Substitutions in a nanobody against a bacterial TIR domain

The target is a TIR domain-containing protein from Bacteroidota: MPYLYDVFISYKRGRINEQWLNEIFLPFFENYLDNELPHKPRIFLDTSGLTPGVDFSNELFRSLIYSKCMLSIWSPPYFRRSEWCVKEFLTMQYKQEIHKLGASTVPRTLIWPIVYRDIDPLPDLVKNINYLDYSDYNVVGEAFFKSEKSLKFQEKLQEDICSIVDIINNVPEMHPDFETPEGQANTLKELVTYFETRVGQAGDSIQKPISW

The starting nanobody, numbered sequentially along its chain: DVQLVESGGGLVQPGGSLRLSCAASGRTDSIGTMGWFRQAPGKAREFVVAINWNGYINDAVSLEGRFTISRDNAKNTVYLQINSLRPEDTAVYYCASSRIYYRGGPLRPSDMDYWGQGTLVTVSS

Predicted complex (target, then binder):
Amino acid sequence: MPYLYDVFISYKRGRINEQWLNEIFLPFFENYLDNELPHKPRIFLDTSGLTPGVDFSNELFRSLIYSKCMLSIWSPPYFRRSEWCVKEFLTMQYKQEIHKLGASTVPRTLIWPIVYRDIDPLPDLVKNINYLDYSDYNVVGEAFFKSEKSLKFQEKLQEDICSIVDIINNVPEMHPDFETPEGQANTLKELVTYFETRVGQAGDSIQKPISW
Amino acid sequence: DVQLVESGGGLVQPGGSLRLSCAASGRTDSIGTMGWFRQAPGKAREFVVAINWNGYINDAVSLEGRFTISRDNAKNTVYLQINSLRPEDTAVYYCASSRIYYRGGPLRPSDMDYWGQGTLVTVSS
Repeated sequence: MPYLYDVFISYKRGRINEQWLNEIFLPFFENYLDNELPHKPRIFLDTSGLTPGVDFSNELFRSLIYSKCMLSIWSPPYFRRSEWCVKEFLTMQYKQEIHKLGASTVPRTLIWPIVYRDIDPLPDLVKNINYLDYSDYNVVGEAFFKSEKSLKFQEKLQEDICSIVDIINNVPEMHPDFETPEGQANTLKELVTYFETRVGQAGDSIQKPISW
Repeated sequence: DVQLVESGGGLVQPGGSLRLSCAASGRTDSIGTMGWFRQAPGKAREFVVAINWNGYINDAVSLEGRFTISRDNAKNTVYLQINSLRPEDTAVYYCASSRIYYRGGPLRPSDMDYWGQGTLVTVSS
């Protein structure tokens, strides 16, 4: 089963300036990614949290499974006040574990994390994860594009892009557990347990969900 | 860059139907999602429906299935079929596109990268 998307974008809506994401970060990110990939980058964003009554668990799970990697954009509420973002993040961590990635012998991961706004202290879930710090560049408007910060941002992103290109070009083939409806349903059941064992690591203020 | 050109607007009677078209040109291989918004006079621009390039449809549930989007990839064109037209459907209809493949609920104008000039739909009085 082929992947549908190169990058799944995970961020807390309303807590990241949408102008920054859409007018500054994504245009340069897509352009640099396009220069390095053999195909046009396919970038995905899920807005299901805005639609009542949608079966989020099945649709979110499939979108994450069909994505090669995750751009995880961190702000203070990402882990502590967004059950949705934590579920997205943990699903990709589970996927890494199934593919046996992120260990010292195979250090490649499926999550490309950046910091939009500092999180202090980092939650236990991610305290040992290397991230890319973009907190100096989270401004918008015409003044940004004329600034020294804009040049430094572009230089940093152009260098940093190499690591997500490596993730995309070396993503494992779709795991057999994800290829059938039965395998996907079983994996969703395992994810509930996986999430329950790790929710406290995201932050003390997130309550354990009643159900997926 | 992507250029979007709408067509098919006009004056129709209540209960009638209309089909809008939006032709994309330029860097059409960068399009992840394409769709429709509308703006009545004095109102905010509101989401109608969108389709991503792998066929997933986002729609505004409140429109009761009267609005159907379809796509012709060979022509880089999306269509909006509007049935059972009502006076409250009177608006300028805008085509919009984004590089992002969206799934889920309603999109916001800030989610879109490029906009057409709009085509006026008037449901008669």

Every structure and effect on binding described here is a computed prediction, not a measurement.

Binder Leu107, in CDR3, only grazes target Thr47. How does L107E affect the bound state? It is predicted to be destabilised, so the parent stays. The variant cannot be placed reliably, and leucine's slight contact does not explain the loss.

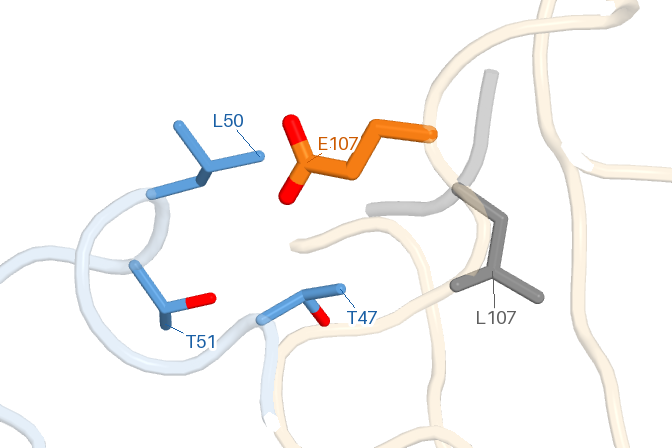
L107E overlaid on the parent's pose, with the old side chain gray, the new one orange, and target Thr47, Leu50 and Thr51 blue. Only one of the repeated predictions is pictured each time, with dashes for its possible hydrogen bonds; the description keeps to bonds found in a majority of the models.

Binder Ile100, in CDR3, rests against the target strand at Ile43, Phe44 and Leu45. Does I100Y damage the interface? No, predicted binding benefits, and this becomes the parent. Tyrosine contacts target Leu26, Ile43 and Leu45 and hydrogen-bonds to Glu30, although binder Ser110 loses its bond to target Asn22. A ring with a polar tip probably suits this greasy patch with an acidic edge.

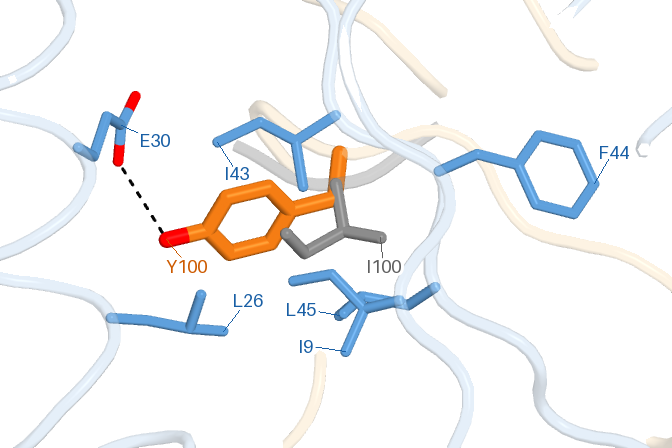
I100Y among target Leu26, Glu30, Ile43 and Leu45.

Binder Tyr56, in CDR2, brushes target Tyr5, Arg62, Ser63 and Tyr66. Is Y56F likely to harm binding? No, it is predicted to help, and it is kept. Phenylalanine settles against target Leu4, perhaps because the ring fits nonpolar surroundings more easily without its hydroxyl.

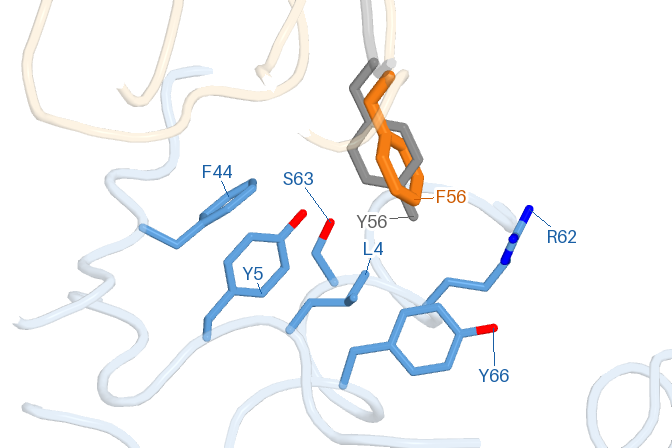
Y56F near target Leu4, Tyr5, Phe44 and Tyr66.

Binder Tyr100 touches target Leu26, Ile43 and Leu45 and bonds to Glu30. Is Y100L a good or bad idea for binding? Bad: predicted binding drops sharply, and the parent stays. No dependable pose emerges. Losing the hydrogen bond may contribute, but isoleucine holds a pose without it, so shape probably matters too.

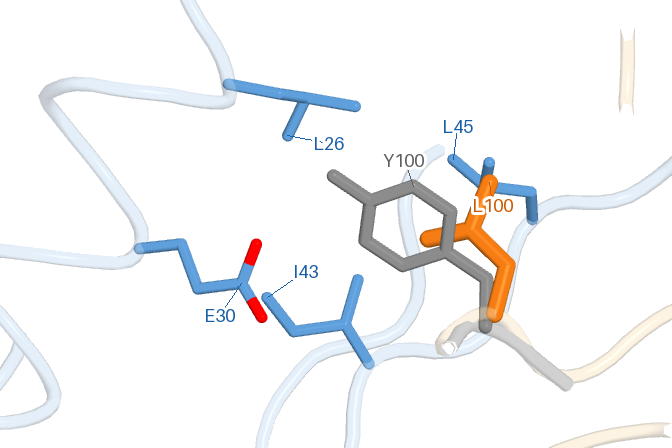
Y100L overlaid on the parent's pose, with target Leu26, Glu30, Ile43 and Leu45.

Binder Asn54, in CDR2, hydrogen-bonds to target Tyr5. What is the net effect of N54W? A gain in predicted binding, which is carried forward. Tryptophan lies against target Leu4 and Tyr5 and bonds to the Leu4 backbone, so it likely helps by covering more of this loop while still donating a hydrogen bond. Elsewhere, binder Asn58 gains a bond to target Thr47, and binder Arg103 gains links to target Leu45 and Glu59.

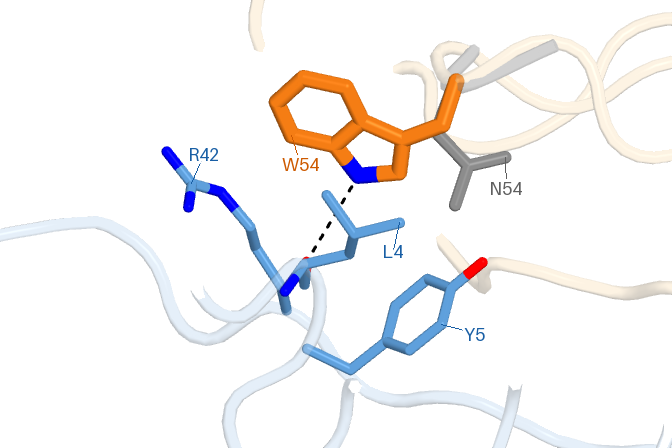
N54W beside target Leu4, Tyr5 and Arg42.

Binder Tyr100 still spans target Leu26, Ile43, Leu45 and Glu30. What does Y100D do to the bound state? The modelled complex is greatly destabilised, and tyrosine stays. The variant has no trustworthy pose. Aspartate presumably leaves the hydrophobic patch uncovered and brings a negative charge near target Glu30.

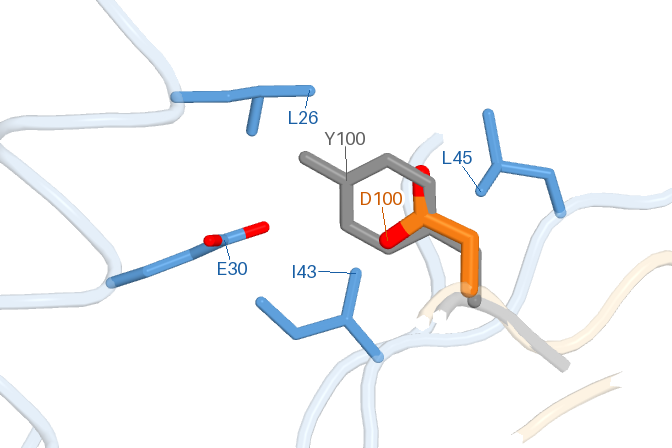
Y100D overlaid on the parent's pose, with target Leu26, Glu30, Ile43 and Leu45.

Binder Trp54 covers target Leu4 and Tyr5, binder Tyr100 bridges the hydrophobic patch and target Glu30, and binder Pro106 in CDR3 skims target Thr47 and Thr51. Do W54N, Y100V and P106S together damage the interface? Yes, predicted binding suffers badly, and none is kept. The binder's placement becomes uncertain. Two earlier gains are removed, a plausible cause, but this round cannot separate the substitutions.

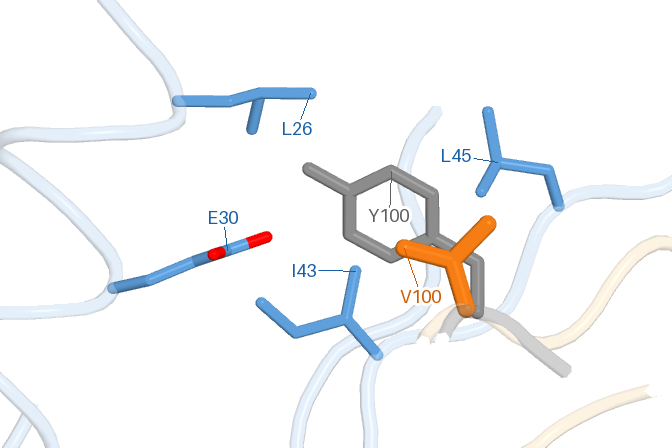
Y100V overlaid on the parent's pose, with target Leu26, Glu30, Ile43 and Leu45.

Binder Arg103, in CDR3, forms salt bridges with target Asp46 and Glu59, touches Phe44 and bonds to Ser48, while its backbone pairs with target Leu45 and Thr47. Is R103G likely to be harmful? No, it is predicted to be beneficial, and it enters the parent. Glycine keeps the backbone bonds, and binder Phe56 now meets target Phe44. The backbone seems to be what counts here, and removing arginine may make room for CDR2.

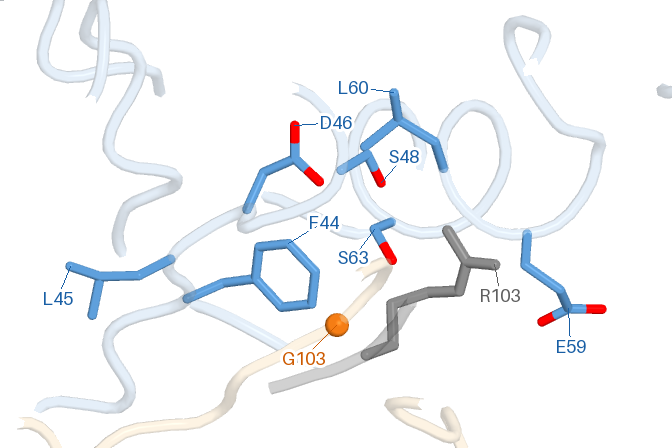
R103G near target Phe44, Leu45, Asp46 and Glu59.

Binder Tyr101, in CDR3, nestles among target Tyr5, Arg42, Ile43 and Phe44, pairing its backbone with target Ile43 and Leu45. Y101V: good idea or bad? Bad, as expected affinity falls steeply, and the parent stands. No reliable binding arrangement is found. Valine suits strands but is probably too small to replace the ring's packing.

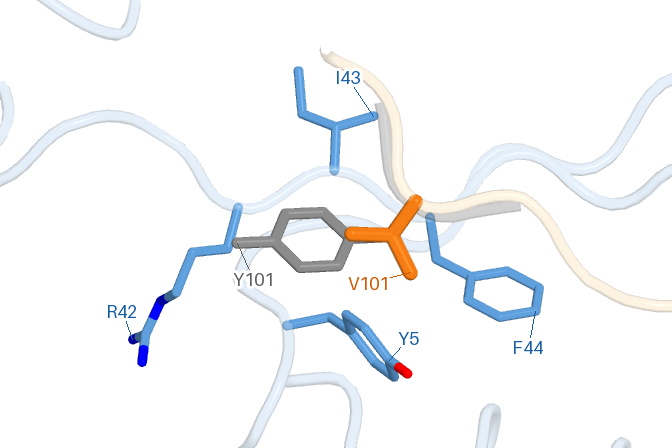
Y101V among target Tyr5, Arg42, Ile43 and Phe44.

Binder Tyr100 contacts the hydrophobic patch and target Glu30. Binder Tyr102 leans on target Leu45 and Thr47, whose backbones pair with binder Gly103. What is the net effect of Y100V, Y102F and G103T? A large predicted loss, so all three are dropped. With no secure pose, the cause is unclear. Both rounds containing Y100V fare badly, but neither isolates it.

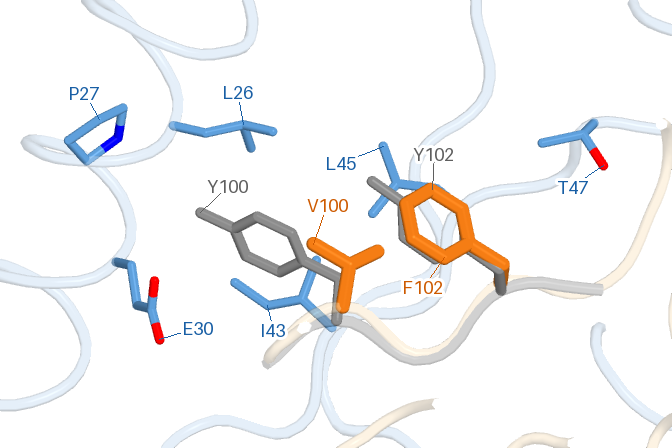
Y100V and Y102F overlaid on the parent's pose, with target Leu26, Glu30, Leu45 and Thr47.

Binder Tyr101 remains against target Tyr5, Arg42, Ile43 and Phe44. How does Y101K affect the bound state? It is computed to be strongly destabilised, leaving the parent unchanged. The variant cannot be positioned with confidence. Lysine lacks the flat ring, and its charge may be unwelcome beside target Arg42.

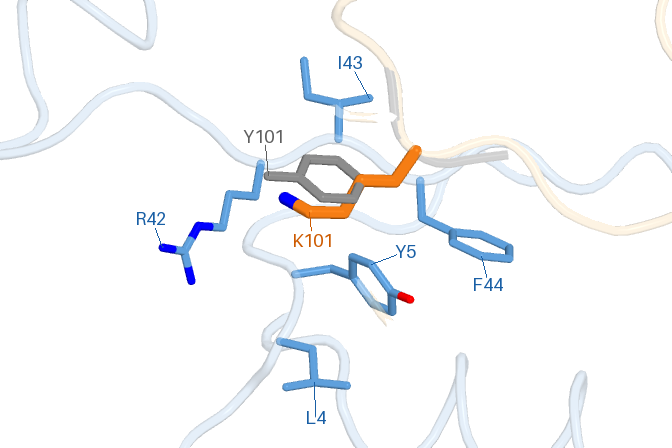
Y101K overlaid on the parent's pose, with target Tyr5, Arg42 and Phe44.

Binder Phe56 now contacts target Phe44, Glu59, Leu60 and Ser63. In CDR3, Arg99 forms a salt bridge with target Glu30, and binder Tyr100 bonds to that same glutamate while covering the hydrophobic patch. Do F56M, R99H and Y100R damage the interface? No, predicted binding improves, and all three are carried forward.

Binder Met56 contacts target Phe44 and Glu59, and binder His99 hydrogen-bonds to target Glu30. Binder Arg100 takes over the salt bridge, bonds to target Asn22 and lies along target Leu26 and Leu45. Its long stem and charged tip plausibly serve as tyrosine's ring and hydroxyl do, though no single substitution can be credited.

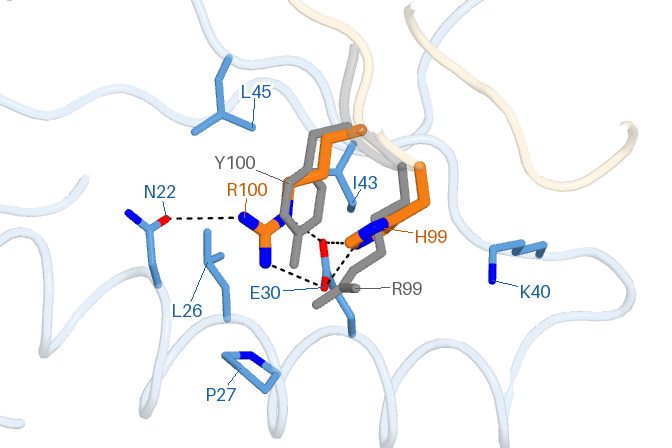
Y100R and R99H near target Asn22, Leu26, Glu30 and Leu45.

In CDR3, Gly105 bonds through its backbone to target Thr47, binder Arg108 sits near the similarly charged target Arg13, and binder Asp111 lightly touches target Arg13 and Asn22. Are G105L, R108Q and D111K likely to be harmful? Yes, very harmful to predicted binding, so the parent stays. Binder Leu105 keeps the bond and reaches target Ser48, binder Gln108 has no lasting contact, and binder Lys111 forms a salt bridge with target Glu18. However, binder Val61 and Pro106 lose contacts with target Thr51 and Thr47, respectively. These mixed changes do not readily explain so large a loss.

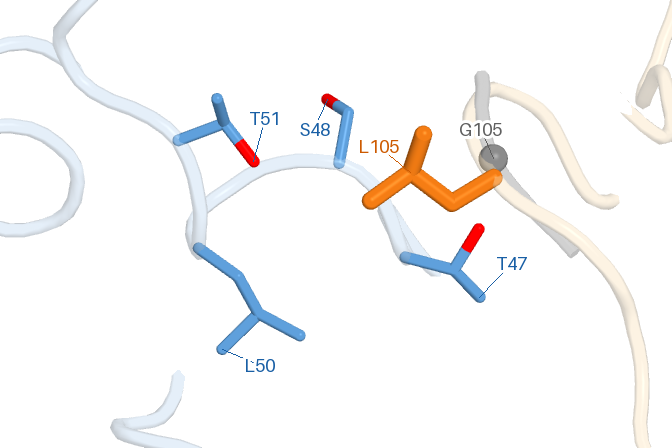
G105L beside target Thr47, Ser48, Leu50 and Thr51.

Binder Tyr101 still meets target Tyr5, Arg42, Ile43 and Phe44 and pairs with the strand. Is Y101I a good or bad idea? Bad: predicted binding falls a long way, and tyrosine is retained. Isoleucine touches target Tyr5, Arg42 and Phe44 but loses both packing and backbone pairing with Ile43. Some contacts appear elsewhere, while binder Asn52 and Asn58 lose their hydrogen bonds to the target. Together with valine and lysine, this suggests that the ring helps seat CDR3 along the strand.

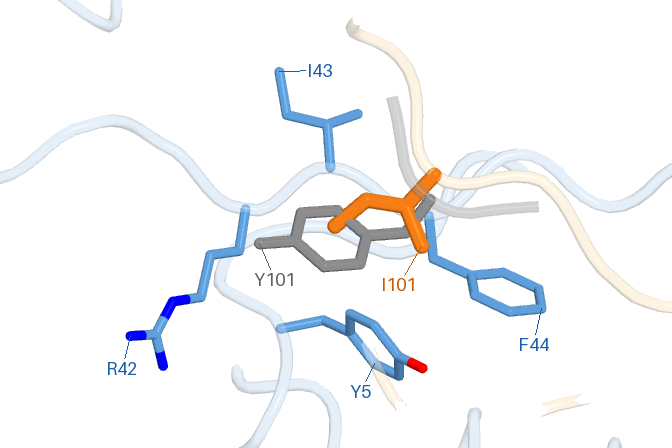
Y101I among target Tyr5, Arg42, Ile43 and Phe44.

Binder Trp54 covers target Leu4 and Tyr5 and bonds to the Leu4 backbone. What is the net effect of W54Y? Essentially none on predicted binding, and the parent stays. Tyrosine keeps the packing without the bond, which suggests that aromatic coverage matters more here.

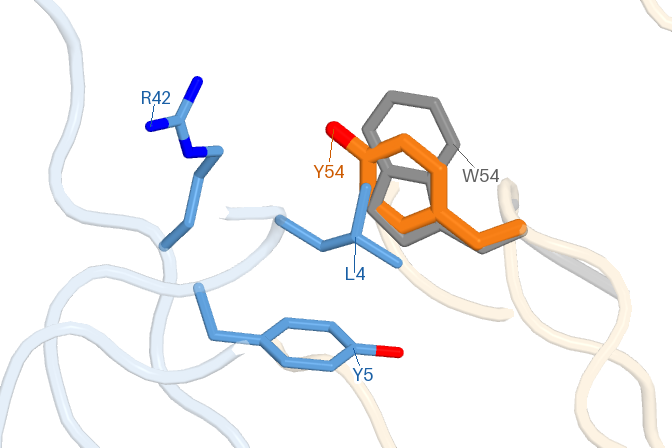
W54Y beside target Leu4, Tyr5 and Arg42.

The best design carries N54W, Y56M, R99H, I100R and R103G, has a confidently modelled interface, and is predicted to bind far better than the start: DVQLVESGGGLVQPGGSLRLSCAASGRTDSIGTMGWFRQAPGKAREFVVAINWWGMINDAVSLEGRFTISRDNAKNTVYLQINSLRPEDTAVYYCASSHRYYGGGPLRPSDMDYWGQGTLVTVSS

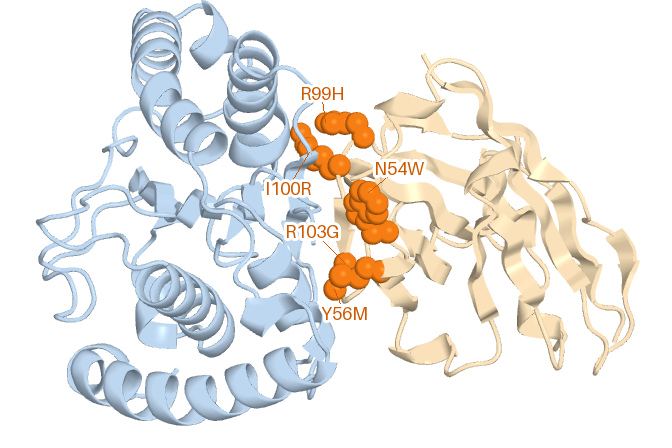
The final complex, with the target pale blue, the binder pale orange, and side chains that differ from the start as orange spheres.

The predictions favor a binder whose CDR3 backbone, at positions 101 and 103, pairs with target Ile43, Leu45 and Thr47. They favor tyrosine at binder position 101, while glycine suffices at 103. Position 100 does best with a long side chain that covers target Leu26 and Leu45 and offers Glu30 a hydrogen bond or positive charge, alongside a polar partner for that glutamate at binder position 99. In CDR2, they favor an aromatic ring at 54 against target Leu4 and Tyr5, and a nonpolar side chain at 56 near target Phe44. They disfavor leucine or aspartate at binder position 100, valine, isoleucine or lysine at 101, and glutamate at 107.